# Substitutions in a minibinder against a Paenibacillus GerAC-like protein

The target was the spore germination GerAC-like C-terminal domain-containing protein from Paenibacillus endophyticus.

Target sequence: MVIVGSKLNYRFSKDNKSPKVTIHLTIKGEILDSMGIHFPTQEQRMIKDRFEKDLEKEGMDLFQIFIKEGIDPLGIGDFVRSKTRKWEGKVWKLEYQTLNVRLIVKVNLTETGIRK

Starting binder: DAYRKILNFLLLHFLMFILKRSIKKGKISNKIVIVFLKILMKFVDESNSDNVSEVLYIIKEIKKPIEEDDDSEKIIKLLKKLEKKLFKFFKDQ

The two are predicted to dock like this:
């Protein structure tokens, strides 16, 4: 399998003093014929949706680990700072531990040499 | 199962994407590397694949230099080596 492209976009909203960050992940990949993998055509949309939901769940689990360990490898803090006029680093450290984060995943997989 | 094999590959790709992003932005730290290696070790343990023990052994050997050295260039080289070995593992499955 080969990744053709990956894209992250962050969105920030603050509602009722509860900051929310939505992360949009788009992954484009190609399934090589040498892998011998084929999904039935009539089920391809359902399988794609299942990949997206499962990856969203696993990705949220990763984010919870990052919070528990006190790290920010996704750079959410820098993003939120760019959207906040009165940025305070000490306040952000506390808000990060309880941050409302939602991951939305879009997966586009193409089979090279499509078979029926 | 082909579905699970692809899902594991996508998850690994996302992990590497996050790590490479941290490196590019100059935000990488030894703590981030250690957490990432722990996640990879857990992922490999839970898969119960026949090749998992070899990957675990390699991860343990890579982990030792990271704990003794703050050199970020060394950490990047070790992570590239780990990424190649993990991709070989999932490619061969």
């Amino acid at each position: 399998m080969v990744i053709v492209g990956s894209k992250l976009n962050y969105r920030f909203s603050k509602d009722n003093k509860s900051p929310k960050v939505t992360i949009h992940l788009t992954i484009k990949g190609e399934i090589l014929d040498s892998m011998g993998i084929h999904f039935p055509t009539q089920e391809q949309r359902m399988i794609k949706d299942r990949f997206e939901k499962d990856l969203e769940k696993e990705g949220m689990d990763l984010f919870q680990i990052f919070i528990k360990e006190g790290i920010d490898p996704l750079g959410i803090g820098d993003f939120v700072r760019s959207k906040t006029r009165k940025w305070e680093g000490k306040v952000w450290k506390l808000e990060y531990q309880t941050l409302n984060v939602r991951l939305i995943v879009k997966v586009n997989l193409t089979e090279t040499g499509i078979r029926k | 199962d082909a579905y699970r094999k692809i899902l594991n590959f996508l998850l690994l790709h996302f992990l590497m994407f996050i790590l490479k992003r941290s490196i590019k932005k100059g935000k990488i730290s030894n703590k981030i590397v250690i957490v990432f290696l722990k996640i990879l070790m857990k992922f490999v343990d839970e898969s119960n694949s026949d090749n998992v023990s070899e990957v675990l052994y390699i991860i343990k050997e890579i982990k030792k230099p990271i704990e003794e050295d703050d050199d970020s260039e060394k950490i990047i080289k070790l992570l590239k080596k780990l990424e190649k070995k993990l991709f070989k593992f999932f490619k061969d499955q």

All structures and binding outcomes here were computed, and no measured affinities support them.

## L10->E/F14->H

The first candidate changed two residues of binder helix 1: L10, which lay against target M1, F51 and L55, and F14, which met target L25 and L62. The predicted loss was large, and no reliable complex emerged. A carboxylate and a polar ring probably could not shed their water in such nonpolar surroundings, though their separate effects were unresolved. The starting design remained the running best.

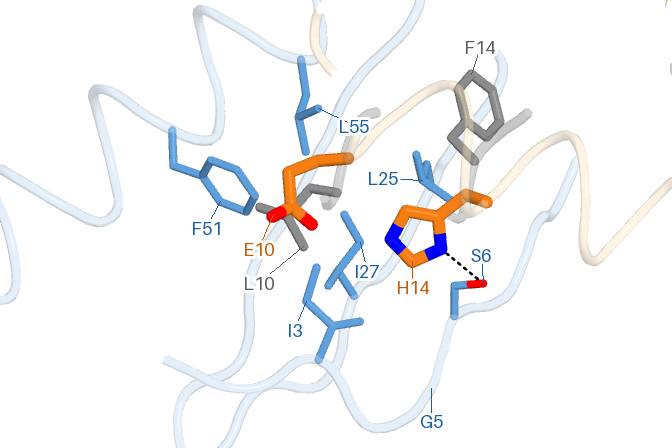
L10->E/F14->H near target L25, F51 and L55, with old side chains in gray, new ones in orange and target residues in blue. In every panel, a dashed line is a polar contact in that particular model; the description keeps to bonds found in a majority of the models.

## K31->N/V35->S

In binder helix 2, K31 hydrogen-bonded to the backbone of target E69 and touched target I71, while V35 rested on both. Predicted affinity fell sharply. N31 made no persistent contact, and S35 only grazed target I65 and E69. The shorter, polar side chains apparently loosened this helix's hold.

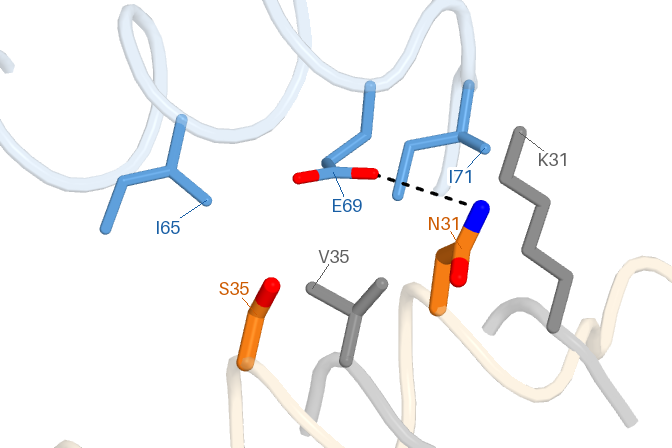
K31->N/V35->S beside target I65, E69 and I71.

## I6->S/K27->N

Binder I6, in helix 1, contacted target M1, I37, F39 and F51, and the loop residue K27 formed a salt bridge with target D78. Predicted binding was essentially unchanged, and the pair was not kept. S6 retained only target F51, while N27 hydrogen-bonded to the backbone of target D72. Neither the bulk of I6 nor this salt bridge seemed essential.

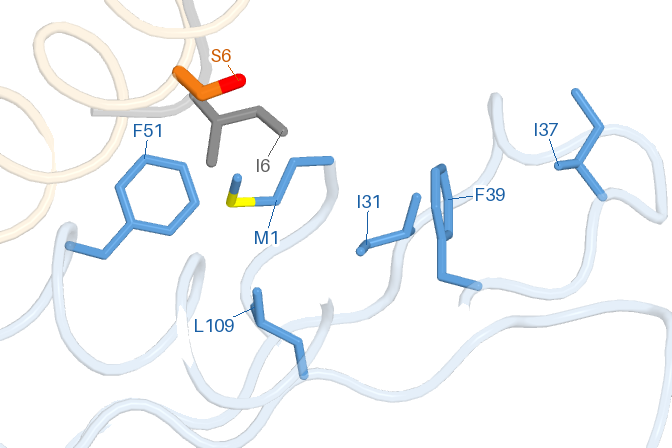
I6->S among target M1, I37, F39 and F51.

## L7->Y/L11->V/H13->R/S22->V

Along binder helix 1, L7 touched target F51 and D54, and L11 touched target L55 and E58. H13 met target I3 and I27 and hydrogen-bonded to target S6, while S22 brushed target P73. The candidate was predicted to weaken binding. Y7 formed hydrogen bonds with target E58 and the D54 backbone, and V22 settled on target P73. However, Y7 left target F51, V11 hardly reached its partners and R13 kept only target I3. The lost packing may have outweighed the new hydrogen bonds.

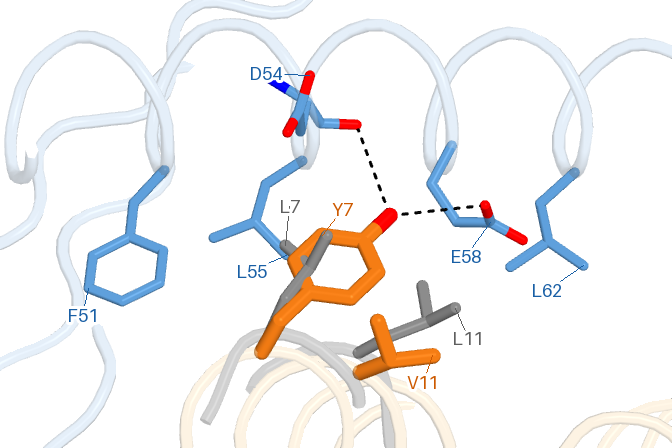
L7->Y/L11->V beside target F51, D54, L55 and E58.

## F9->W/F17->N

Binder F9 covered target M1 and I3, and F17, farther along helix 1, lay over target strand residues S6 and L8. The result was a predicted loss. W9 touched only target M1, and N17 hydrogen-bonded to target S6 but left L8. Reduced nonpolar cover of the target's strand residues was a plausible cause.

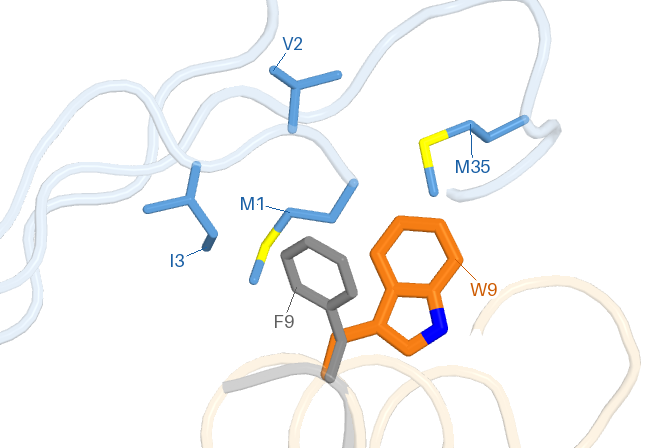
F9->W near target M1 and I3.

## A2->P/K27->Y

Binder A2, at the start of helix 1, touched target I37, and K27 paired with target D78. Predicted affinity held level, so the starting design stayed. P2 kept the same contact, and Y27 lay along target L74, G75 and D78, hydrogen-bonding to the last. Position 27 again appeared tolerant.

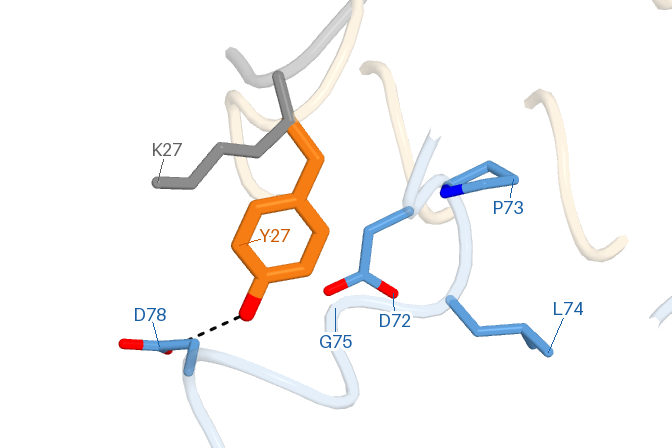
K27->Y beside target L74, G75 and D78.

## L10->F/I39->V

Binder L10 faced target M1, F51 and L55, while I39 in helix 2 faced target L62 and I65. There was no clear predicted gain or loss, and neither substitution was retained. F10 additionally reached target I3, I27 and V107, and V39 kept its partners. The site evidently accommodated a phenyl ring, but weaker engagement of binder A2 and Y3 may have offset any benefit.

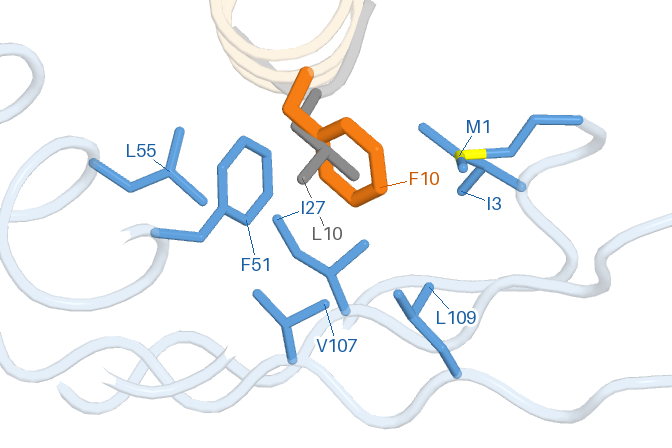
L10->F among target M1, I3, I27, F51, L55 and V107.

## L7->F/I32->V

Binder L7 sat against target helix residues F51 and D54, and I32 in helix 2 sat against target loop residues I71 and P73. Predicted affinity rose, and this candidate became the running best. F7 extended across target F51, D54, L55 and E58, whereas V32 touched only target I71. The ring's broader coverage was the likelier source of the gain, although it was not tested alone.

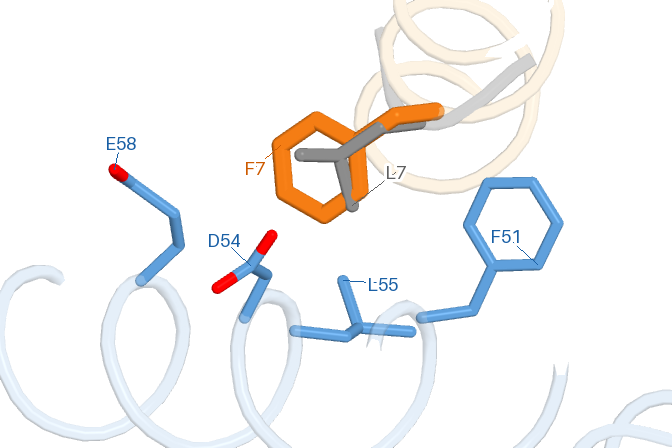
L7->F against target F51, D54, L55 and E58.

## L10->R/H13->N/F14->L/R21->W

In the new running best, L10 contacted target M1 and F51, H13 contacted target I3, S6 and I27, and F14 contacted target L25, L62 and L103. Binder R21 touched target L8 and hydrogen-bonded to target Y10 and the L74 backbone. These substitutions were predicted to weaken binding. R10 formed salt bridges with target D54 and E58 but left M1, and L14 shifted to target L55 and L62. N13 scarcely met target I3, and W21 lost the backbone hydrogen bond. The salt bridges probably compensated poorly for withdrawing from the nonpolar center.

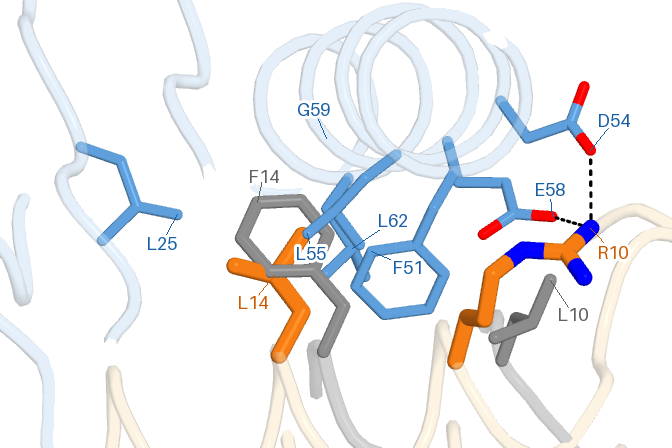
L10->R/F14->L near target L25, F51, D54, E58 and L62, with the old binder laid onto the new pose.

## F9->I/H13->N/F17->L/I39->Y

Binder F9, H13 and F17 lined the target's N-terminal stretch at M1, I3, S6 and L8, and I39 lay on target L62 and I65. A predicted gain made this the running best, with all four substitutions carried forward. I9 and Y39 kept their predecessors' partners, N13 preserved the hydrogen bond to target S6, and L17 added target K7. Binder L10 now reached target I27 and V107, and F14 reached target L8 while leaving L62. Smaller side chains may have let helix 1 sit closer to the strands, but no single substitution could be credited.

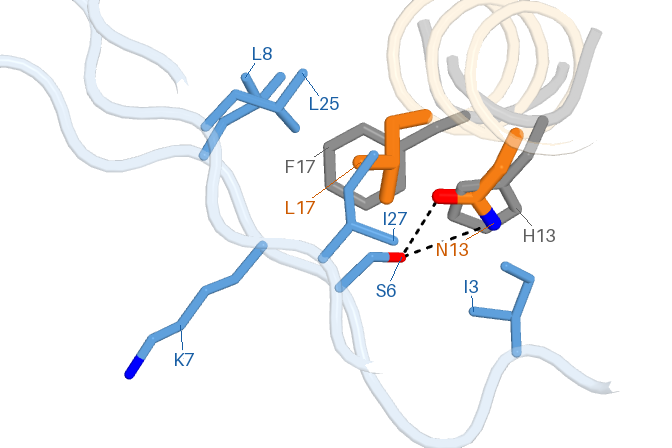
H13->N/F17->L beside target I3, S6, K7 and L8.

## I18->V/K91->A

Binder I18, in helix 1, met target F66, P73 and L74, whereas K91 in helix 4 had no lasting target contact. Predicted affinity barely moved, and the running best stood. V18 kept the same partners and A91 stayed off the interface, suggesting that a slightly smaller branched residue sufficed at position 18.

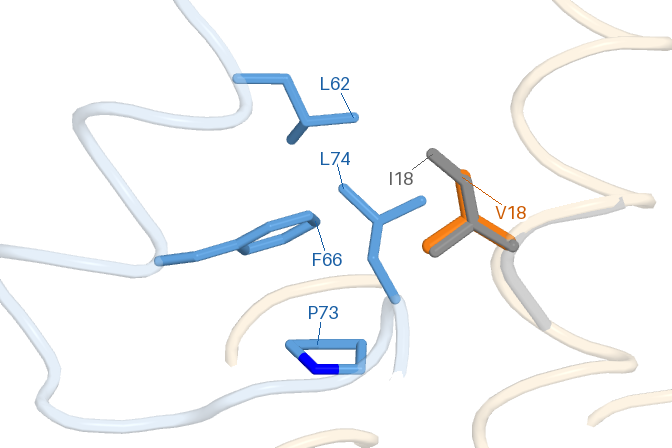
I18->V against target F66, P73 and L74.

## F7->W/L10->W/F14->M/S22->D

Binder F7 lay on target F51, D54 and L55, and L10 on target M1, I27, F51 and V107. F14 met target L8, L25 and L103, and S22 met target P73. Predicted affinity dropped steeply, with no dependable binding arrangement. Tryptophans on neighboring helical turns may have overfilled the site, although the lost phenyl ring at 14 or the charge at 22 could also have contributed.

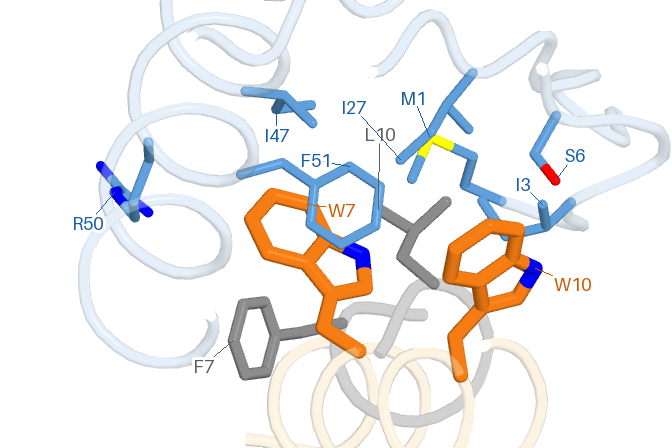
F7->W/L10->W near target M1, I3, I27 and F51.

## F14->W/L17->Y/V32->W/Y39->L

On binder helix 1, F14 contacted target L8, L25 and L103, and L17 spanned target S6 to L8. On helix 2, V32 touched target I71 and P73, and Y39 touched target L62 and I65. A large predicted loss followed. W14 left target L8 and reached G59 and L62, and W32 added target F66, but Y17 lost target K7 and L39 lost target I65. Binder L10 also separated from target I27, F51 and V107, suggesting that the larger rings displaced helix 1.

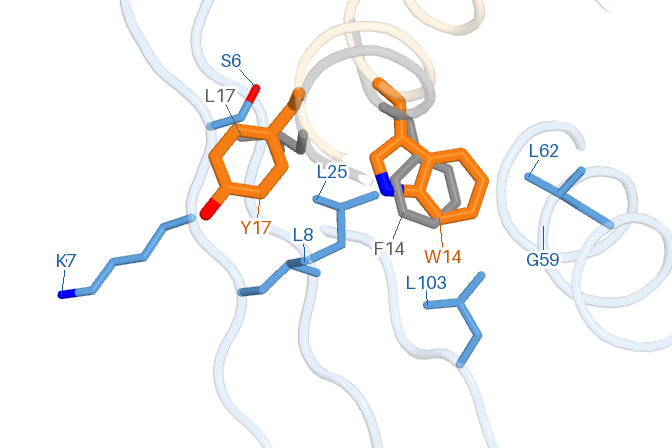
F14->W/L17->Y among target S6, L8, L25, L62 and L103.

## Y3->D/L11->N/F14->I/K24->F

Binder Y3 lay against target I47, R50 and F51, with hydrogen bonds to D54 and the R50 and F51 backbone. L11 touched target L55 and E58, F14 touched target L8, L25 and L103, and K24 in the loop paired with target D78. The candidate was predicted to weaken binding severely, and its placement was unresolved. Anchors along much of helix 1 were probably lost together, and D3 may have been repelled by target D54.

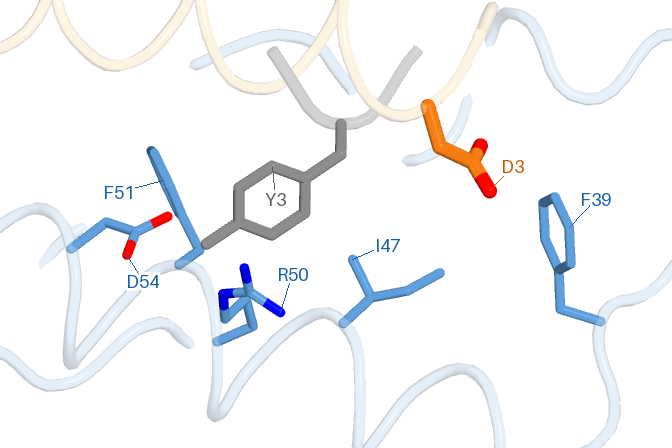
Y3->D near target I47, R50, F51 and D54.

## F7->L/L11->N/F14->Y/V35->R

Binder F7 and L11 covered the target helix from F51 to E58, F14 faced target L8, L25 and L103, and V35 faced target F66, E69 and I71. Predicted affinity fell heavily, again without a trustworthy complex. Besides removing the ring at 7, the candidate brought an amide, a hydroxyl and a charge to largely nonpolar contacts, any of which could have been costly to bury.

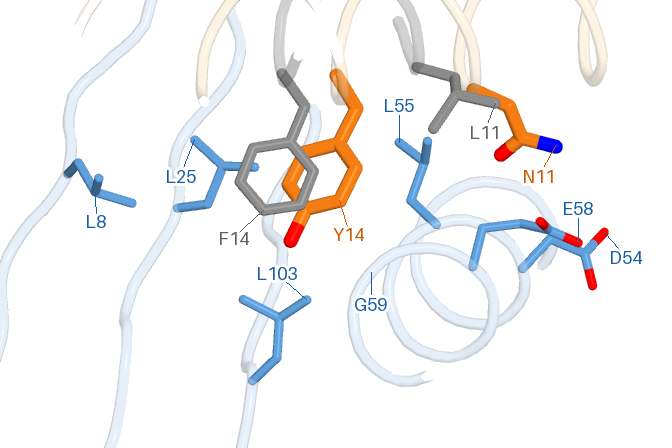
L11->N/F14->Y near target L8, L25, L55, E58 and L103.

## F7->Y/L15->V/S22->Q/K31->W

Binder F7 contacted target F51, D54 and L55, L15 skimmed target L62, and S22 touched target P73. K31 met target I71 and E69, hydrogen-bonding to the E69 backbone. The predicted loss was large. Y7 kept its partners and added a hydrogen bond to the target D54 backbone, while V15 and Q22 changed little. W31 lost target E69, and binder K25 replaced K24 at target D78. These modest differences did not explain the size of the loss.

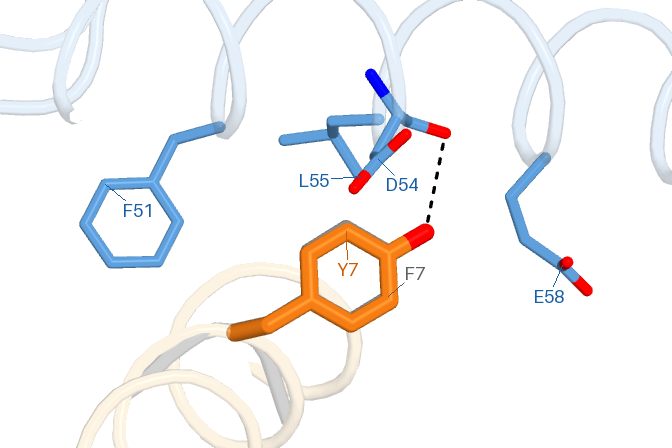
F7->Y against target F51, D54 and L55.

## L17->R/S22->A

Binder L17 spanned target S6, K7 and L8, and S22, near the end of helix 1, rested on target P73. Predicted affinity fell. A22 kept its contact, but R17 touched only target S6, and binder F14 also lost target L8. Arginine probably covered this strand less well than leucine, though A22 may have contributed.

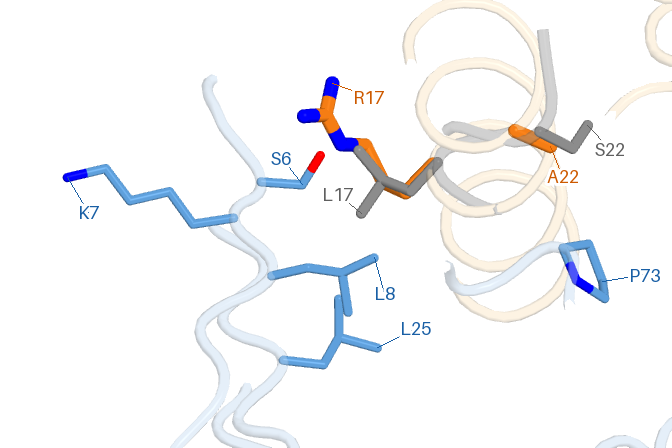
L17->R/S22->A beside target S6, K7, L8 and P73.

## K5->R/S22->A

Binder K5, in helix 1, had no regular target partner, and S22 touched target P73. This pair was also predicted to weaken binding. R5 only brushed target M35 and I37, and A22 stayed on target P73. As in the previous candidate, binder K27 replaced K24 at target D78. The shared S22->A was a possible cause of both losses, but the contacts offered no clear mechanism.

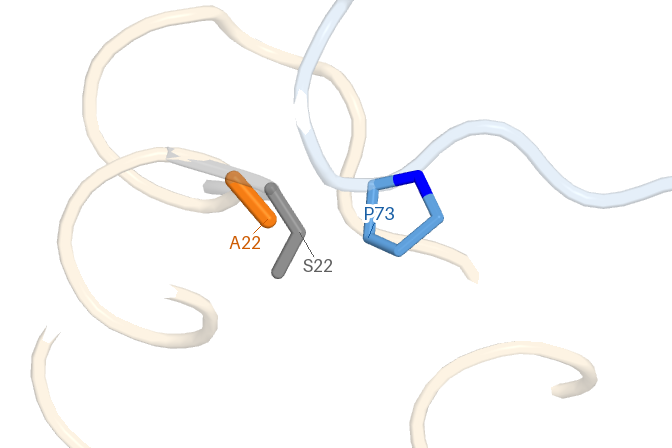
S22->A next to target P73.

## I6->K/L11->Y/R21->M/K31->Q

Binder I6 sat among target M1, I31, I37, F39 and F51, and L11 met target L55 and E58. R21 touched target L8 and hydrogen-bonded to target Y10 and the L74 backbone, while K31 engaged target E69 and I71. Predicted affinity declined sharply. K6 kept only target F51, Y11 kept only target E58, and M21 lost its hydrogen bonds, although Q31 preserved the bond to the target E69 backbone. Since serine had been tolerated at position 6, lysine's charge or length, or the accompanying changes, seemed likelier causes than lost packing there.

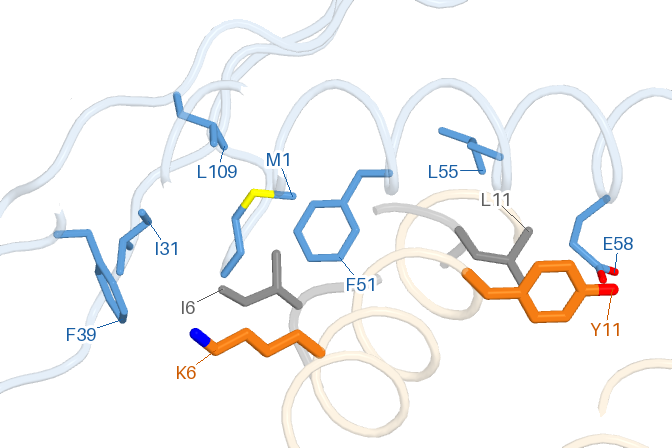
I6->K/L11->Y near target M1, F39, F51, L55 and E58.

## The final design and the target's preferences

The best design carried L7->F/F9->I/H13->N/F17->L/I32->V/I39->Y. It had higher predicted affinity than the start and a confidently modelled interface.

Final binder: DAYRKIFNILLLNFLMLILKRSIKKGKISNKVVIVFLKYLMKFVDESNSDNVSEVLYIIKEIKKPIEEDDDSEKIIKLLKKLEKKLFKFFKDQ

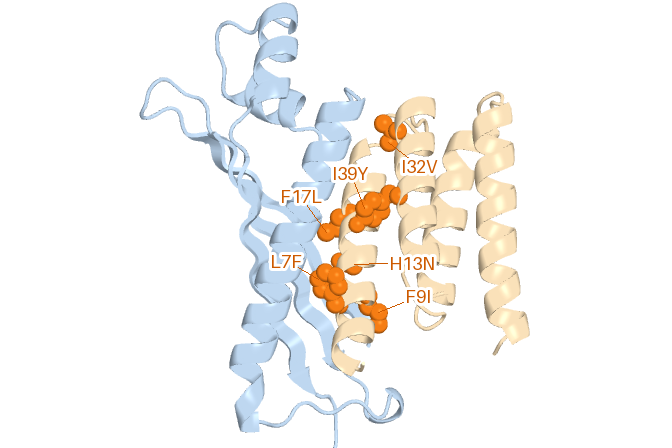
The final complex, with the target in pale blue, the binder in pale orange and side chains that differ from the start as orange spheres.

The predictions favored a mostly nonpolar face on binder helix 1, although all preferences came from combined substitutions. At its center were F7 against target F51 and L55, leucine or phenylalanine at 10, L11 on target L55, and F14 against target L8, L25 and L103. Every candidate that replaced L11 or F14 showed a predicted loss. Toward the target's N-terminal stretch, the favored set was compact: aliphatic I9 and L17, with N13 hydrogen-bonding to target S6.

Binder Y3 and R21 supplied hydrogen bonds at either end of the helix, and isoleucine or valine at 18 covered target F66, P73 and L74. On helix 2, the predictions favored K31 at the target E69 backbone, valines at 32 and 35 near target I71, and Y39 over target L62 and I65. Binder positions 2 and 27 tolerated the changes tried.

The predictions disfavored candidates with charge at binder position 10, polar residues at 11, 14 or 35, tryptophan at the interface, or replacements for S22. Overall, they favored well-fitted nonpolar packing over new salt bridges or hydrogen bonds gained at its expense.